User: A tyrosine on a strand of the target lies against the binder's third helix. The target is a DUF3108 domain-containing protein from Paraflavitalea, possibly just one domain of it, and the binder is an 86-residue minibinder.

Target: MILLTTHIARCQTVFKAGDPSIRYDLIKPGVTLYKIATTDSSGRIMSEFTCRHTVSVNSAKGWLILTQQYQLPDGRSLLDSTIAQISSLAPVRMRMVTTPHFMNMNLDFRAAEVHAVADKGGKKTDTLHKMEEGYFDSNLLDYVFGLLPYKKGFRVTLNTYTFERNGMDPWQVEYVGEDILNSTWGKVTFCYVVKTGNGNLAPDGMTWIEKSTGQVIKRVIPMGKMYYVITKV

Starting binder: MKFKLKLKLNDDEKEEMIKFLGKLFEKLLNGEDFTEEEKEYIEEKGFDLEILANEMLYFIALVMTKSKRPISDELIEEFMIFYGIN

This is the structural model for those sequences.
């Protein structure tokens, strides 16, 4: 008698760009400011900077454009811009540049491959990375997380492209529950709480998503004895 | 005010620096203090301890935002480029 020596693997749904259950209509143009902090185990802030998200739409081209500007207190910055199709969130291209100009990157997203060109401190690369169709760009993940049809028992895999992984980087997303967050302005925000992570590169984190807008309000990622905390301002 | 250190290293010194900085990155992630020997090495190389630690924390936070990569030699080399250590 074989006593449960066979592992019954849990079947996980892979959500692809263009999946009809994704709430594409929730993304709205606008500017959102995030505060990004690293804290120790006691909650003391060890470092802090900001990221400005700018979402715009080019209706004539069917494009969603996400720009993220990371601003350090000393004037250094990193700017990335991702273009994706509004109707699917399939990525079109991404550009990233730092100020001062030490690093830049350009990605041309195609159906089953990514043309990646980067310059990191004078070290130049020009590469084609193979992909399965229906992937997302990892820079858009916060917006993808906001659009999933969360309910009890919801657990999916998102296939993403990540340059530093030379291609496919699967992310797991699991509905955990709901929560109510109070803002410093007295606003009460009703959130889905989801567990997010890719398992291979970073510990699983918790993400709070406003139910009405799909907007990420807070994310907490444990990193050793520290915590990486993103909060909407 | 200057926010990066420009330091030229040969290949052997670069490998030594990668290992040393990797150790410090792991200590920062674990909330551990640097030893007096580590602090002395930092100062001997011409770094300001507070500036270096802050730069490492900012870089960790930036990396976690962008790619969520683990601490690796490649990540340490990118930090060195970003901080001005060649």
């Amino acid at each position: 008698m074989i006593l449960l020596t066979t592992h019954i693997a849990r079947c996980q749904t892979v959500f692809k760009a263009g999946d009809p259950s994704i709430r594409y209509d929730l993304i709205k143009p606008g500017v959102t400011l995030y505060k990004i902090a690293t804290t120790d185990s006691s909650g003391r802030i060890m470092s802090e900077f900001t990221c400005r998200h700018t979402v715009s739409v080019n209706s004539a081209k069917g494009w969603l454009i996400l720009t993220q500007q990371y601003q350090l207190p000393d004037g250094r910055s990193l700017l990335d811009s991702t273009i994706a199709q509004i109707s699917s969130l399939a990525p079109v291209r991404m550009r990233m540049v730092t100020t001062p100009h030490f690093m830049n990157m350009n990605l041309d997203f195609r159906a089953a491959e990514v043309h990646a060109v980067a310059d990191k401190g004078g070290k130049k690369t020009d590469t084609l990375h193979k992909m399965e169709e229906g992937y997302f760009d990892s820079n858009l993940l916060d917006y993808v997380f906001g659009l999933l049809p969360y309910k009890k028992g919801f657990r999916v895999t998102l296939n993403t492209y990540t340059f530093e992984r030379n291609g496919m980087d699967p992310w797991q997303v699991e509905y955990v529950g709901e929560d109510i967050l109070n803002s410093t302005w007295g606003k009460v925000t009703f959130c889905y709480v989801v567990k997010t992570g890719n398992g291979n590169l970073a510990p699983d984190g918790m993400t709070w998503i406003e139910k009405s807008t799909g907007q990420v309000i807070k994310r907490v990622i444990p990193m050793g004895k520290m915590y990486y905390v993103i909060t909407k301002v | 005010m200057k926010f990066k250190l420009k330091l030229k290293l040969n290949d052997d010194e670069k490998e030594e620096m990668i290992k040393f900085l990797g150790k410090l990155f792991e200590k920062l992630l674990n909330g551990e203090d640097f030893t007096e020997e580590e602090k002395e090495y930092i100062e001997e190389k011409g770094f300001d301890l507070e500036i270096l630690a802050n730069e490492m924390l900012y870089f960790i936070a930036l990396v976690m935002t962008k790619s969520k990569r683990p601490i690796s030699d490649e990540l340490i080399e990118e930090f060195m480029i970003f901080y001005g250590i060649n």

What does that tyrosine touch?

Expert: Target Tyr228 meets binder Ala61, Met64 and Thr65. All structures and outcomes here come from prediction, with no binding measurements behind them.

User: What does the binder swap Thr65Leu do in helix 3?

Expert: The predicted effect is neutral, so the start remains the working design. Threonine rests on target Tyr70 and hydrogen-bonds to Tyr228. Leucine only packs against Tyr228, and binder Ala61 loses its backbone hydrogen bond to that ring too. Nonpolar contact may offset the lost bonds.

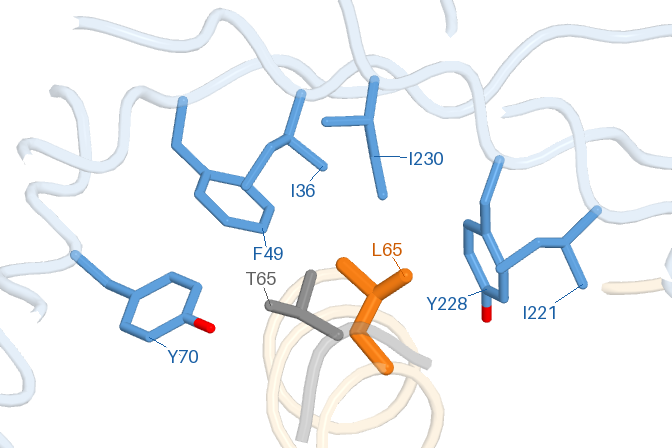
Thr65Leu, with the old side chain gray, the new one orange, and target residues including Tyr70 and Tyr228 blue. Dashes in these pictures mark polar contacts in a single prediction; the text follows the consensus of the predictions, so the two can differ.

User: And Leu62Glu, in the same helix?

Expert: It is predicted to weaken binding, and leucine stays. Leu62 lies against target Tyr70 and Leu78, whereas the glutamate design cannot be placed reliably. Burying a charge against those largely nonpolar side chains is probably costly.

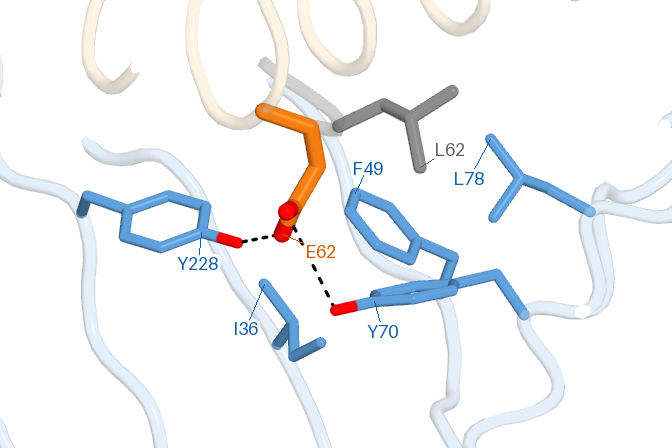
Leu62Glu with target Tyr70 and Leu78.

User: What about Glu78Val in helix 4?

Expert: The calculation disfavors it, so it is dropped. Glutamate lies along target Lys120 and forms a salt bridge with it. Valine cannot pair with that charge, which may be why the binder's position becomes uncertain.

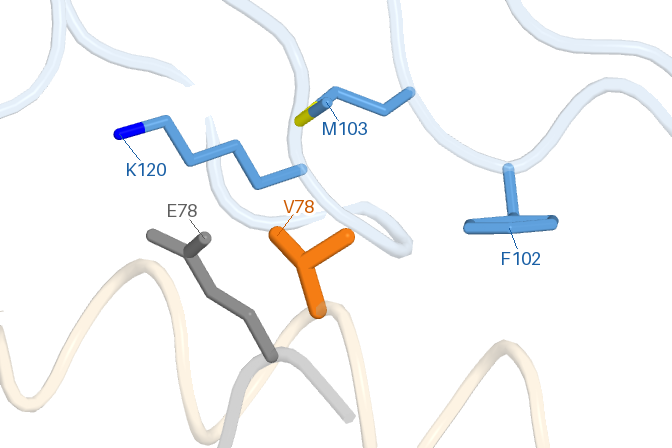
Glu78Val with target Phe102, Met103 and Lys120.

User: Suppose Glu55Val and Ala61Leu in helix 3 come with Phe82Leu in helix 4.

Expert: The modelled interface deteriorates, and none is kept. Originally, Glu55 and Phe82 contact target Arg76, while Ala61 fits against target Phe49 and Tyr228. The new design has no dependable placement. Leucine might crowd the space alanine occupies, but the swaps cannot be judged separately.

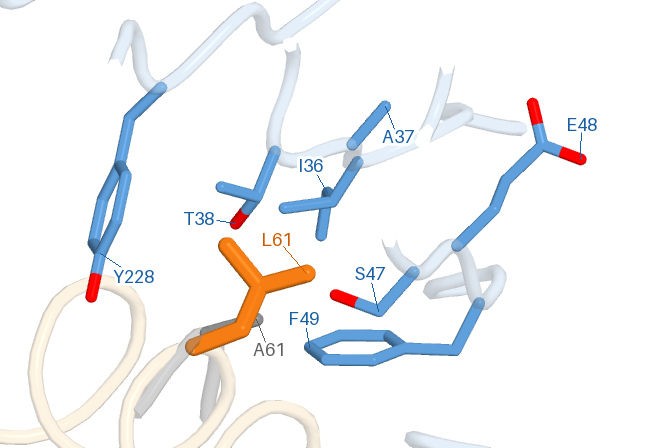
Ala61Leu with target Phe49 and Tyr228.

User: How does Arg69Tyr fare, in the loop after helix 3?

Expert: Predicted binding is about the same, and arginine stays. It touches target Glu164 but sits near the like charge of Lys120. Tyrosine instead meets target Leu201, with backbone hydrogen bonds to Arg165 and Asn198, while binder Lys68 pairs with target Glu164. The loop seems to exchange comparable sets of contacts.

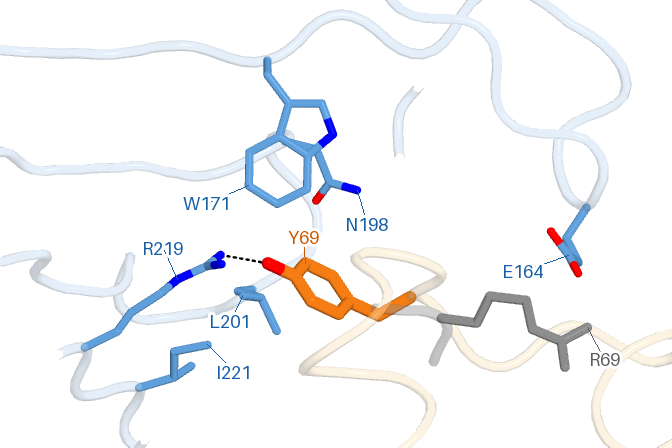
Arg69Tyr with target Glu164, Asn198 and Leu201.

User: And Phe3Leu, in the loop near the binder's N-terminus?

Expert: The calculation has no real preference, so Phe3 remains. Contact moves from target Arg76 to Asp74, suggesting that the aromatic ring adds little here.

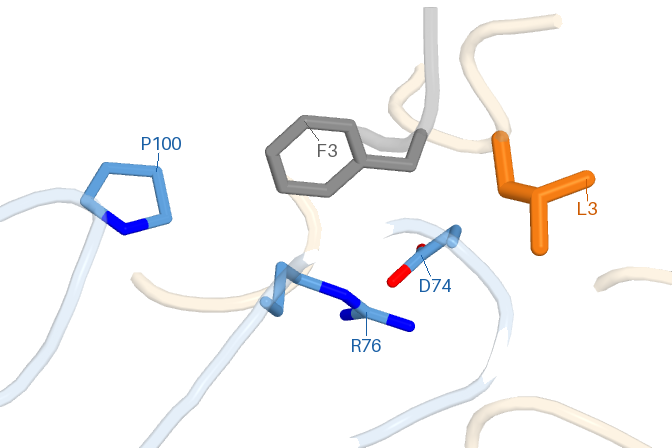
Phe3Leu with target Asp74 and Arg76.

User: What happens with Glu55Leu alone?

Expert: The modelled interface improves, and this becomes the working design. Glutamate forms a salt bridge with target Arg76 but also sits near the negative Asp74. Leucine packs against Asp74, so relief from repulsion plausibly outweighs the lost bridge. Helix 4 also gains contacts, with binder Ile81 reaching target Met103 and binder Phe82 reaching target Thr98. Valine removes the same charge, but its companion swaps may mask any benefit.

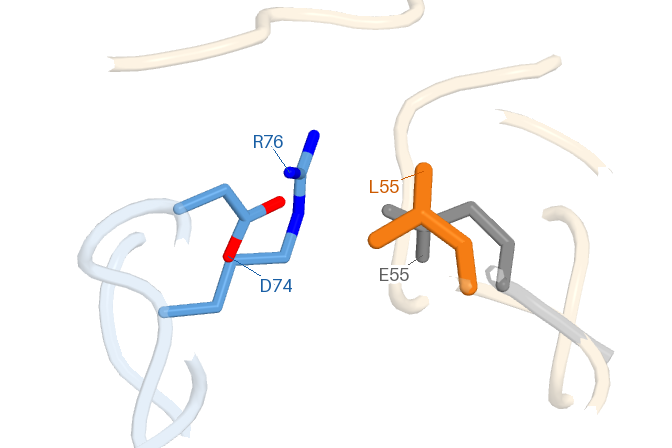
Glu55Leu with target Asp74 and Arg76.

User: What about Tyr58Trp and Thr65Ser in helix 3, plus Glu78Asp?

Expert: Together they are predicted to strengthen binding, and all carry forward. The broader tryptophan ring keeps target Ser47 and Pro73 while exchanging Leu72 for Asp74. Serine touches target Tyr228 as well as Tyr70, and aspartate preserves the salt bridge to target Lys120. No single swap can take the credit.

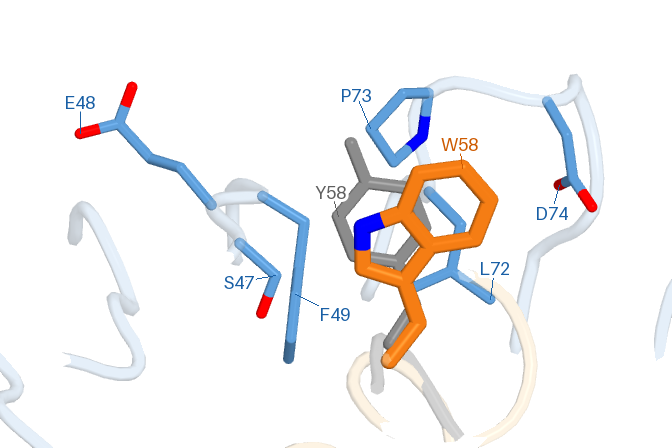
Tyr58Trp with target Ser47, Leu72, Pro73 and Asp74.

User: And Asn54Gln, also in helix 3?

Expert: The predicted effect is positive, and Gln54 joins the working design. Asparagine only grazes target Met46, and the longer glutamine brushes Ser47 too. Such faint contacts do not really explain the gain.

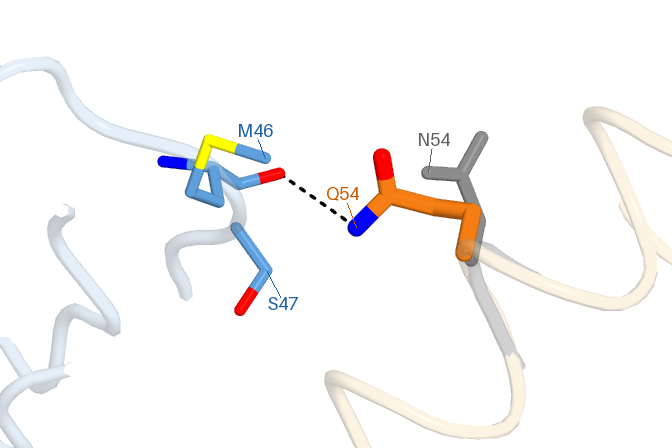
Asn54Gln with target Met46 and Ser47.

User: What comes of Asn30Gln in helix 1, Ile60Met in helix 3 and Ser67Gly in the following loop?

Expert: This design is favored by the calculation and becomes the working design. Position 30 still skims target Gly224 and Lys225. Methionine reaches target Tyr228, where isoleucine has no consistent contact. Serine's faint contacts give way to a glycine backbone hydrogen bond with target Arg165, and binder Lys68 gains hydrogen bonds to target Asn198 and Pro222. Glycine's flexibility may help the loop settle, though its contribution is not isolated.

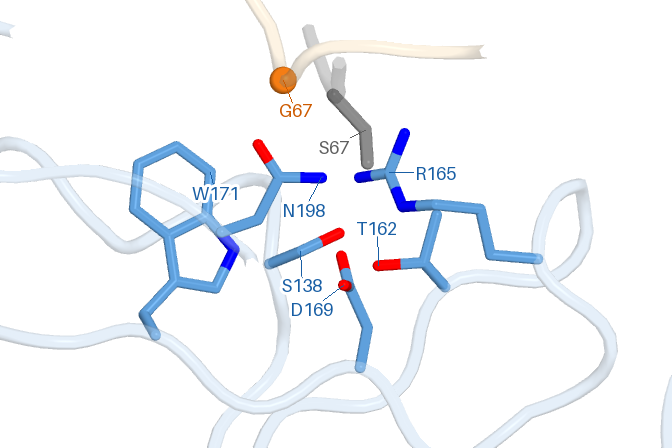
Ser67Gly with target Thr162, Arg165, Asp169 and Asn198.

User: How about Leu29Phe and Gln30Tyr in helix 1, with Leu62Phe?

Expert: The modelled interface deteriorates sharply, and the swaps are discarded. Phe29 keeps leucine's contact with target Met223 but loses its backbone hydrogen bond to Lys225. Tyr30 bonds to the backbone of target Asn200, and Phe62 leaves target Tyr70 for Met103. The whole binder shifts, suggesting that the added rings do not all fit the earlier arrangement.

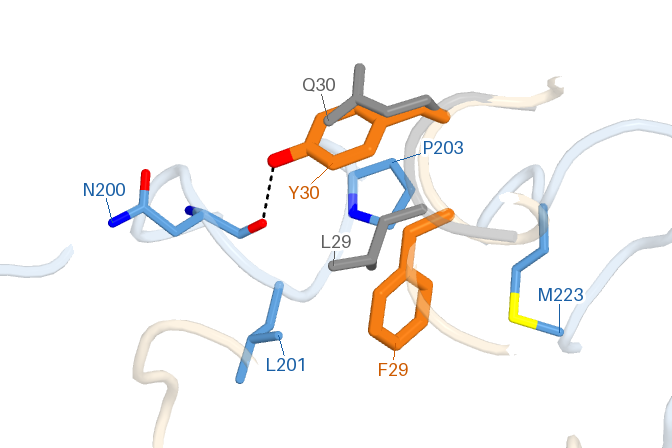
Leu29Phe and Gln30Tyr with target Asn200, Leu201 and Met223, the old binder laid onto the new pose.

User: What does Arg69Leu do in the loop?

Expert: Its predicted effect is strongly negative, so Arg69 stays. Leucine gives up target Glu164 and only brushes Arg165, Leu201 and Ala202. Binder Lys68 pairs with Glu164 but loses target Asn198 and Ile221. Since tyrosine is tolerated in the starting design, lost charge alone is an unlikely explanation; leucine may disturb the loop's newer arrangement.

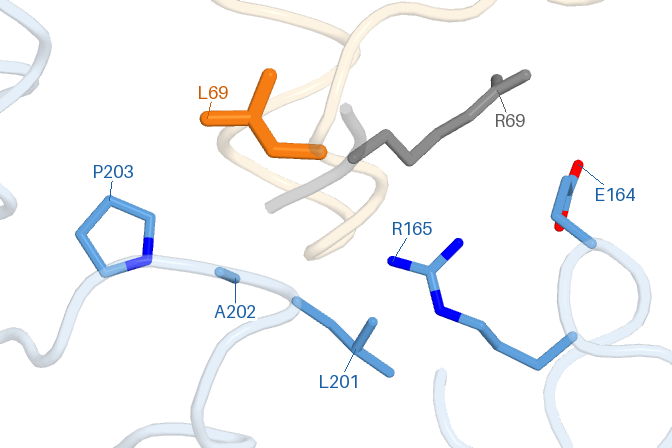
Arg69Leu with target Glu164, Arg165 and Leu201.

User: And Lys66Ser, at the end of helix 3?

Expert: It is predicted to weaken binding greatly and is not kept. Lysine lies against target Tyr70, forms a salt bridge with Asp80 and hydrogen-bonds to Asn139. Serine has neither the reach nor the charge, which probably explains why no convincing bound arrangement emerges.

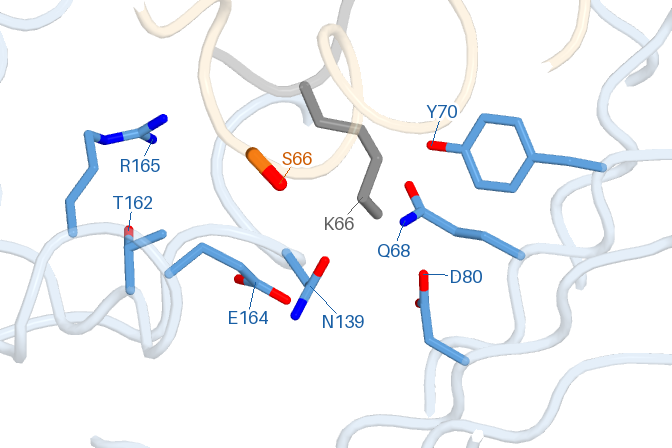
Lys66Ser laid onto the earlier design's pose, with target Tyr70, Asp80 and Asn139.

User: What about Ile81Lys in helix 4?

Expert: The calculation strongly disfavors it, and isoleucine remains. Ile81 nestles among target Phe102, Met103, Lys120 and Gly121, while lysine retains only Phe102. Binder Lys68 loses hydrogen bonds as well. A positive charge likely suits this patch poorly, given its nonpolar side chains and the target's own lysine.

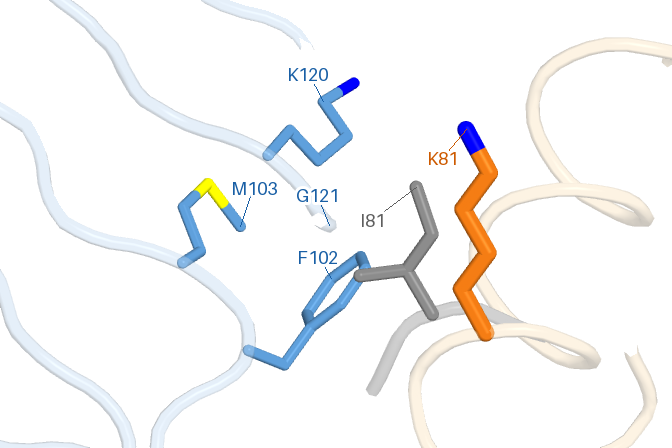
Ile81Lys with target Phe102, Met103, Lys120 and Gly121.

User: How does Gly31Phe fare, in the loop after helix 1?

Expert: The modelled interface holds about level, so glycine stays. Where glycine hardly reaches target Met226, phenylalanine covers Asp40, Lys225 and Met226. Losses elsewhere, including binder Met60 against target Tyr228, may cancel the added packing.

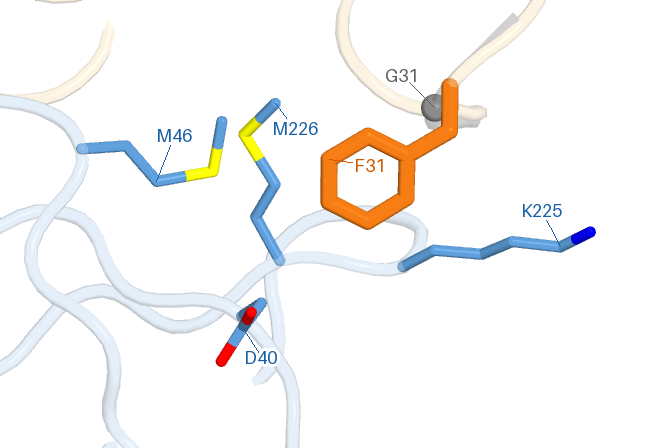
Gly31Phe with target Asp40, Lys225 and Met226.

User: And Gln54Asn, Trp58Tyr and Met60Leu together in helix 3?

Expert: Predicted binding hardly changes, and the working design stands. Asparagine loses glutamine's faint contacts, tyrosine keeps target Leu72 and Pro73, and leucine only skims target Tyr228. New contacts from binder Leu55 and Tyr83 to target Asp74 may compensate, although the contacts do not clearly explain why undoing the earlier gain at 54 goes unnoticed.

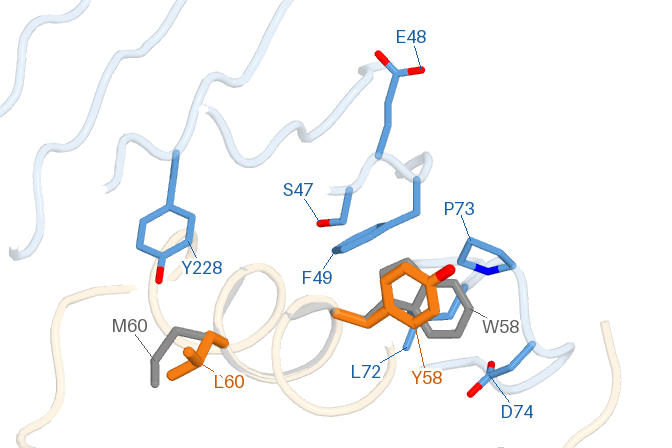
Trp58Tyr and Met60Leu with target Leu72, Pro73 and Tyr228.

User: What follows from Asp78Met, Ile81Gln and Tyr83Gln, all in helix 4?

Expert: Binding is predicted to weaken substantially, so none carries forward. Methionine loses the salt bridge to target Lys120 and meets Glu164 instead. Gln81 keeps only Lys120 from isoleucine's patch, while Gln83 hydrogen-bonds to target Arg76 where tyrosine packs against it. The binder also shifts. The earlier single swaps make both 78 and 81 plausible causes.

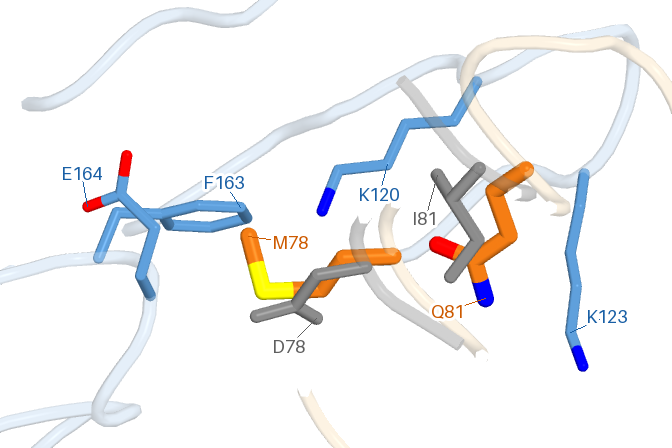
Ile81Gln and Asp78Met with target Lys120 and Glu164, the old binder laid onto the new pose.

User: What about Gln30Asn in helix 1, Lys68Tyr in the loop and Phe82Arg in helix 4?

Expert: The design is heavily disfavored by the calculation and is set aside. Position 30 keeps its faint contacts. Tyr68 retains target Met223 but loses lysine's salt bridge to Asp204 and its hydrogen bonds. Arg82 pairs with target Asp74, yet gives up Leu72, Thr98 and Met103 and sits near the positive Arg76. Either of these larger changes could be responsible.

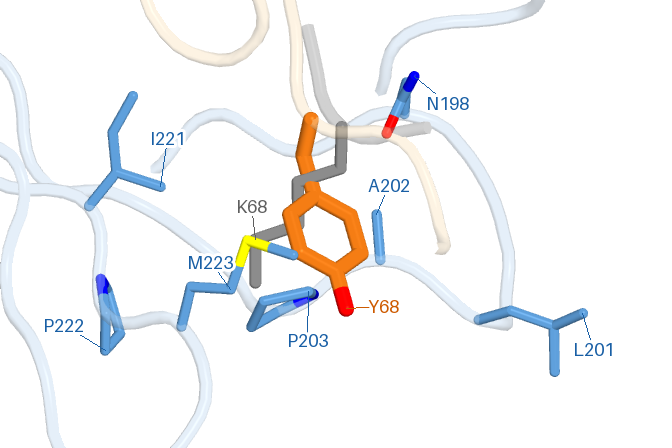
Lys68Tyr with target Asn198, Ile221, Pro222 and Met223.

User: Which design comes out best overall?

Expert: The working design carrying Asn30Gln, Asn54Gln, Glu55Leu, Tyr58Trp, Ile60Met, Thr65Ser, Ser67Gly and Glu78Asp. The calculation favors it far above the start and models its interface with confidence.

Final binder: MKFKLKLKLNDDEKEEMIKFLGKLFEKLLQGEDFTEEEKEYIEEKGFDLEILAQLMLWFMALVMSKGKRPISDELIEDFMIFYGIN

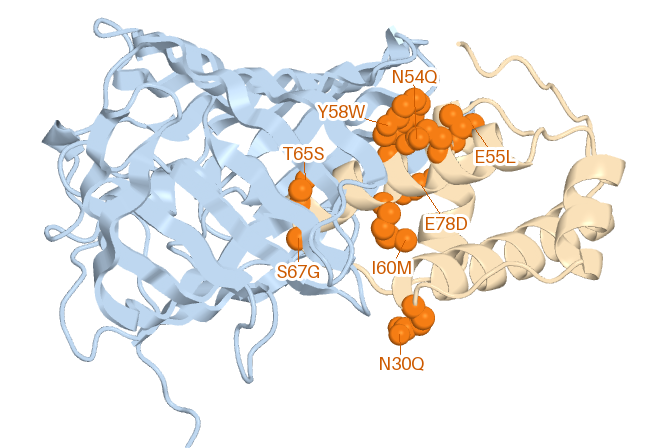
The final complex, with the target pale blue, the binder pale orange and side chains that differ from the start as orange spheres.

User: So what does this target want from a binder?

Expert: The predictions favor a largely nonpolar face on helix 3, with Ala61, Leu62 and Met64 against target Phe49, Tyr70, Leu78 and Tyr228, and an aromatic ring at 58 over target Pro73. On helix 4, they favor hydrophobic Ile81 and Phe82 around target Met103.

They also favor matched charges: binder Lys66 with target Asp80, binder Lys68 with target Asp204, and an acid at 78 with target Lys120. The preferred loop has Gly67 and Arg69, and leucine is preferred to glutamate at 55, beside target Asp74. Single swaps support the choices at 54, 55, 62, 66, 69, 78 and 81; the others rest on contacts or combined swaps.

The predictions argue against charge at 62 or 81, a short side chain at 66, leucine at 69, removing the acid at 78, and adding rings at 29, 30 and 62 together.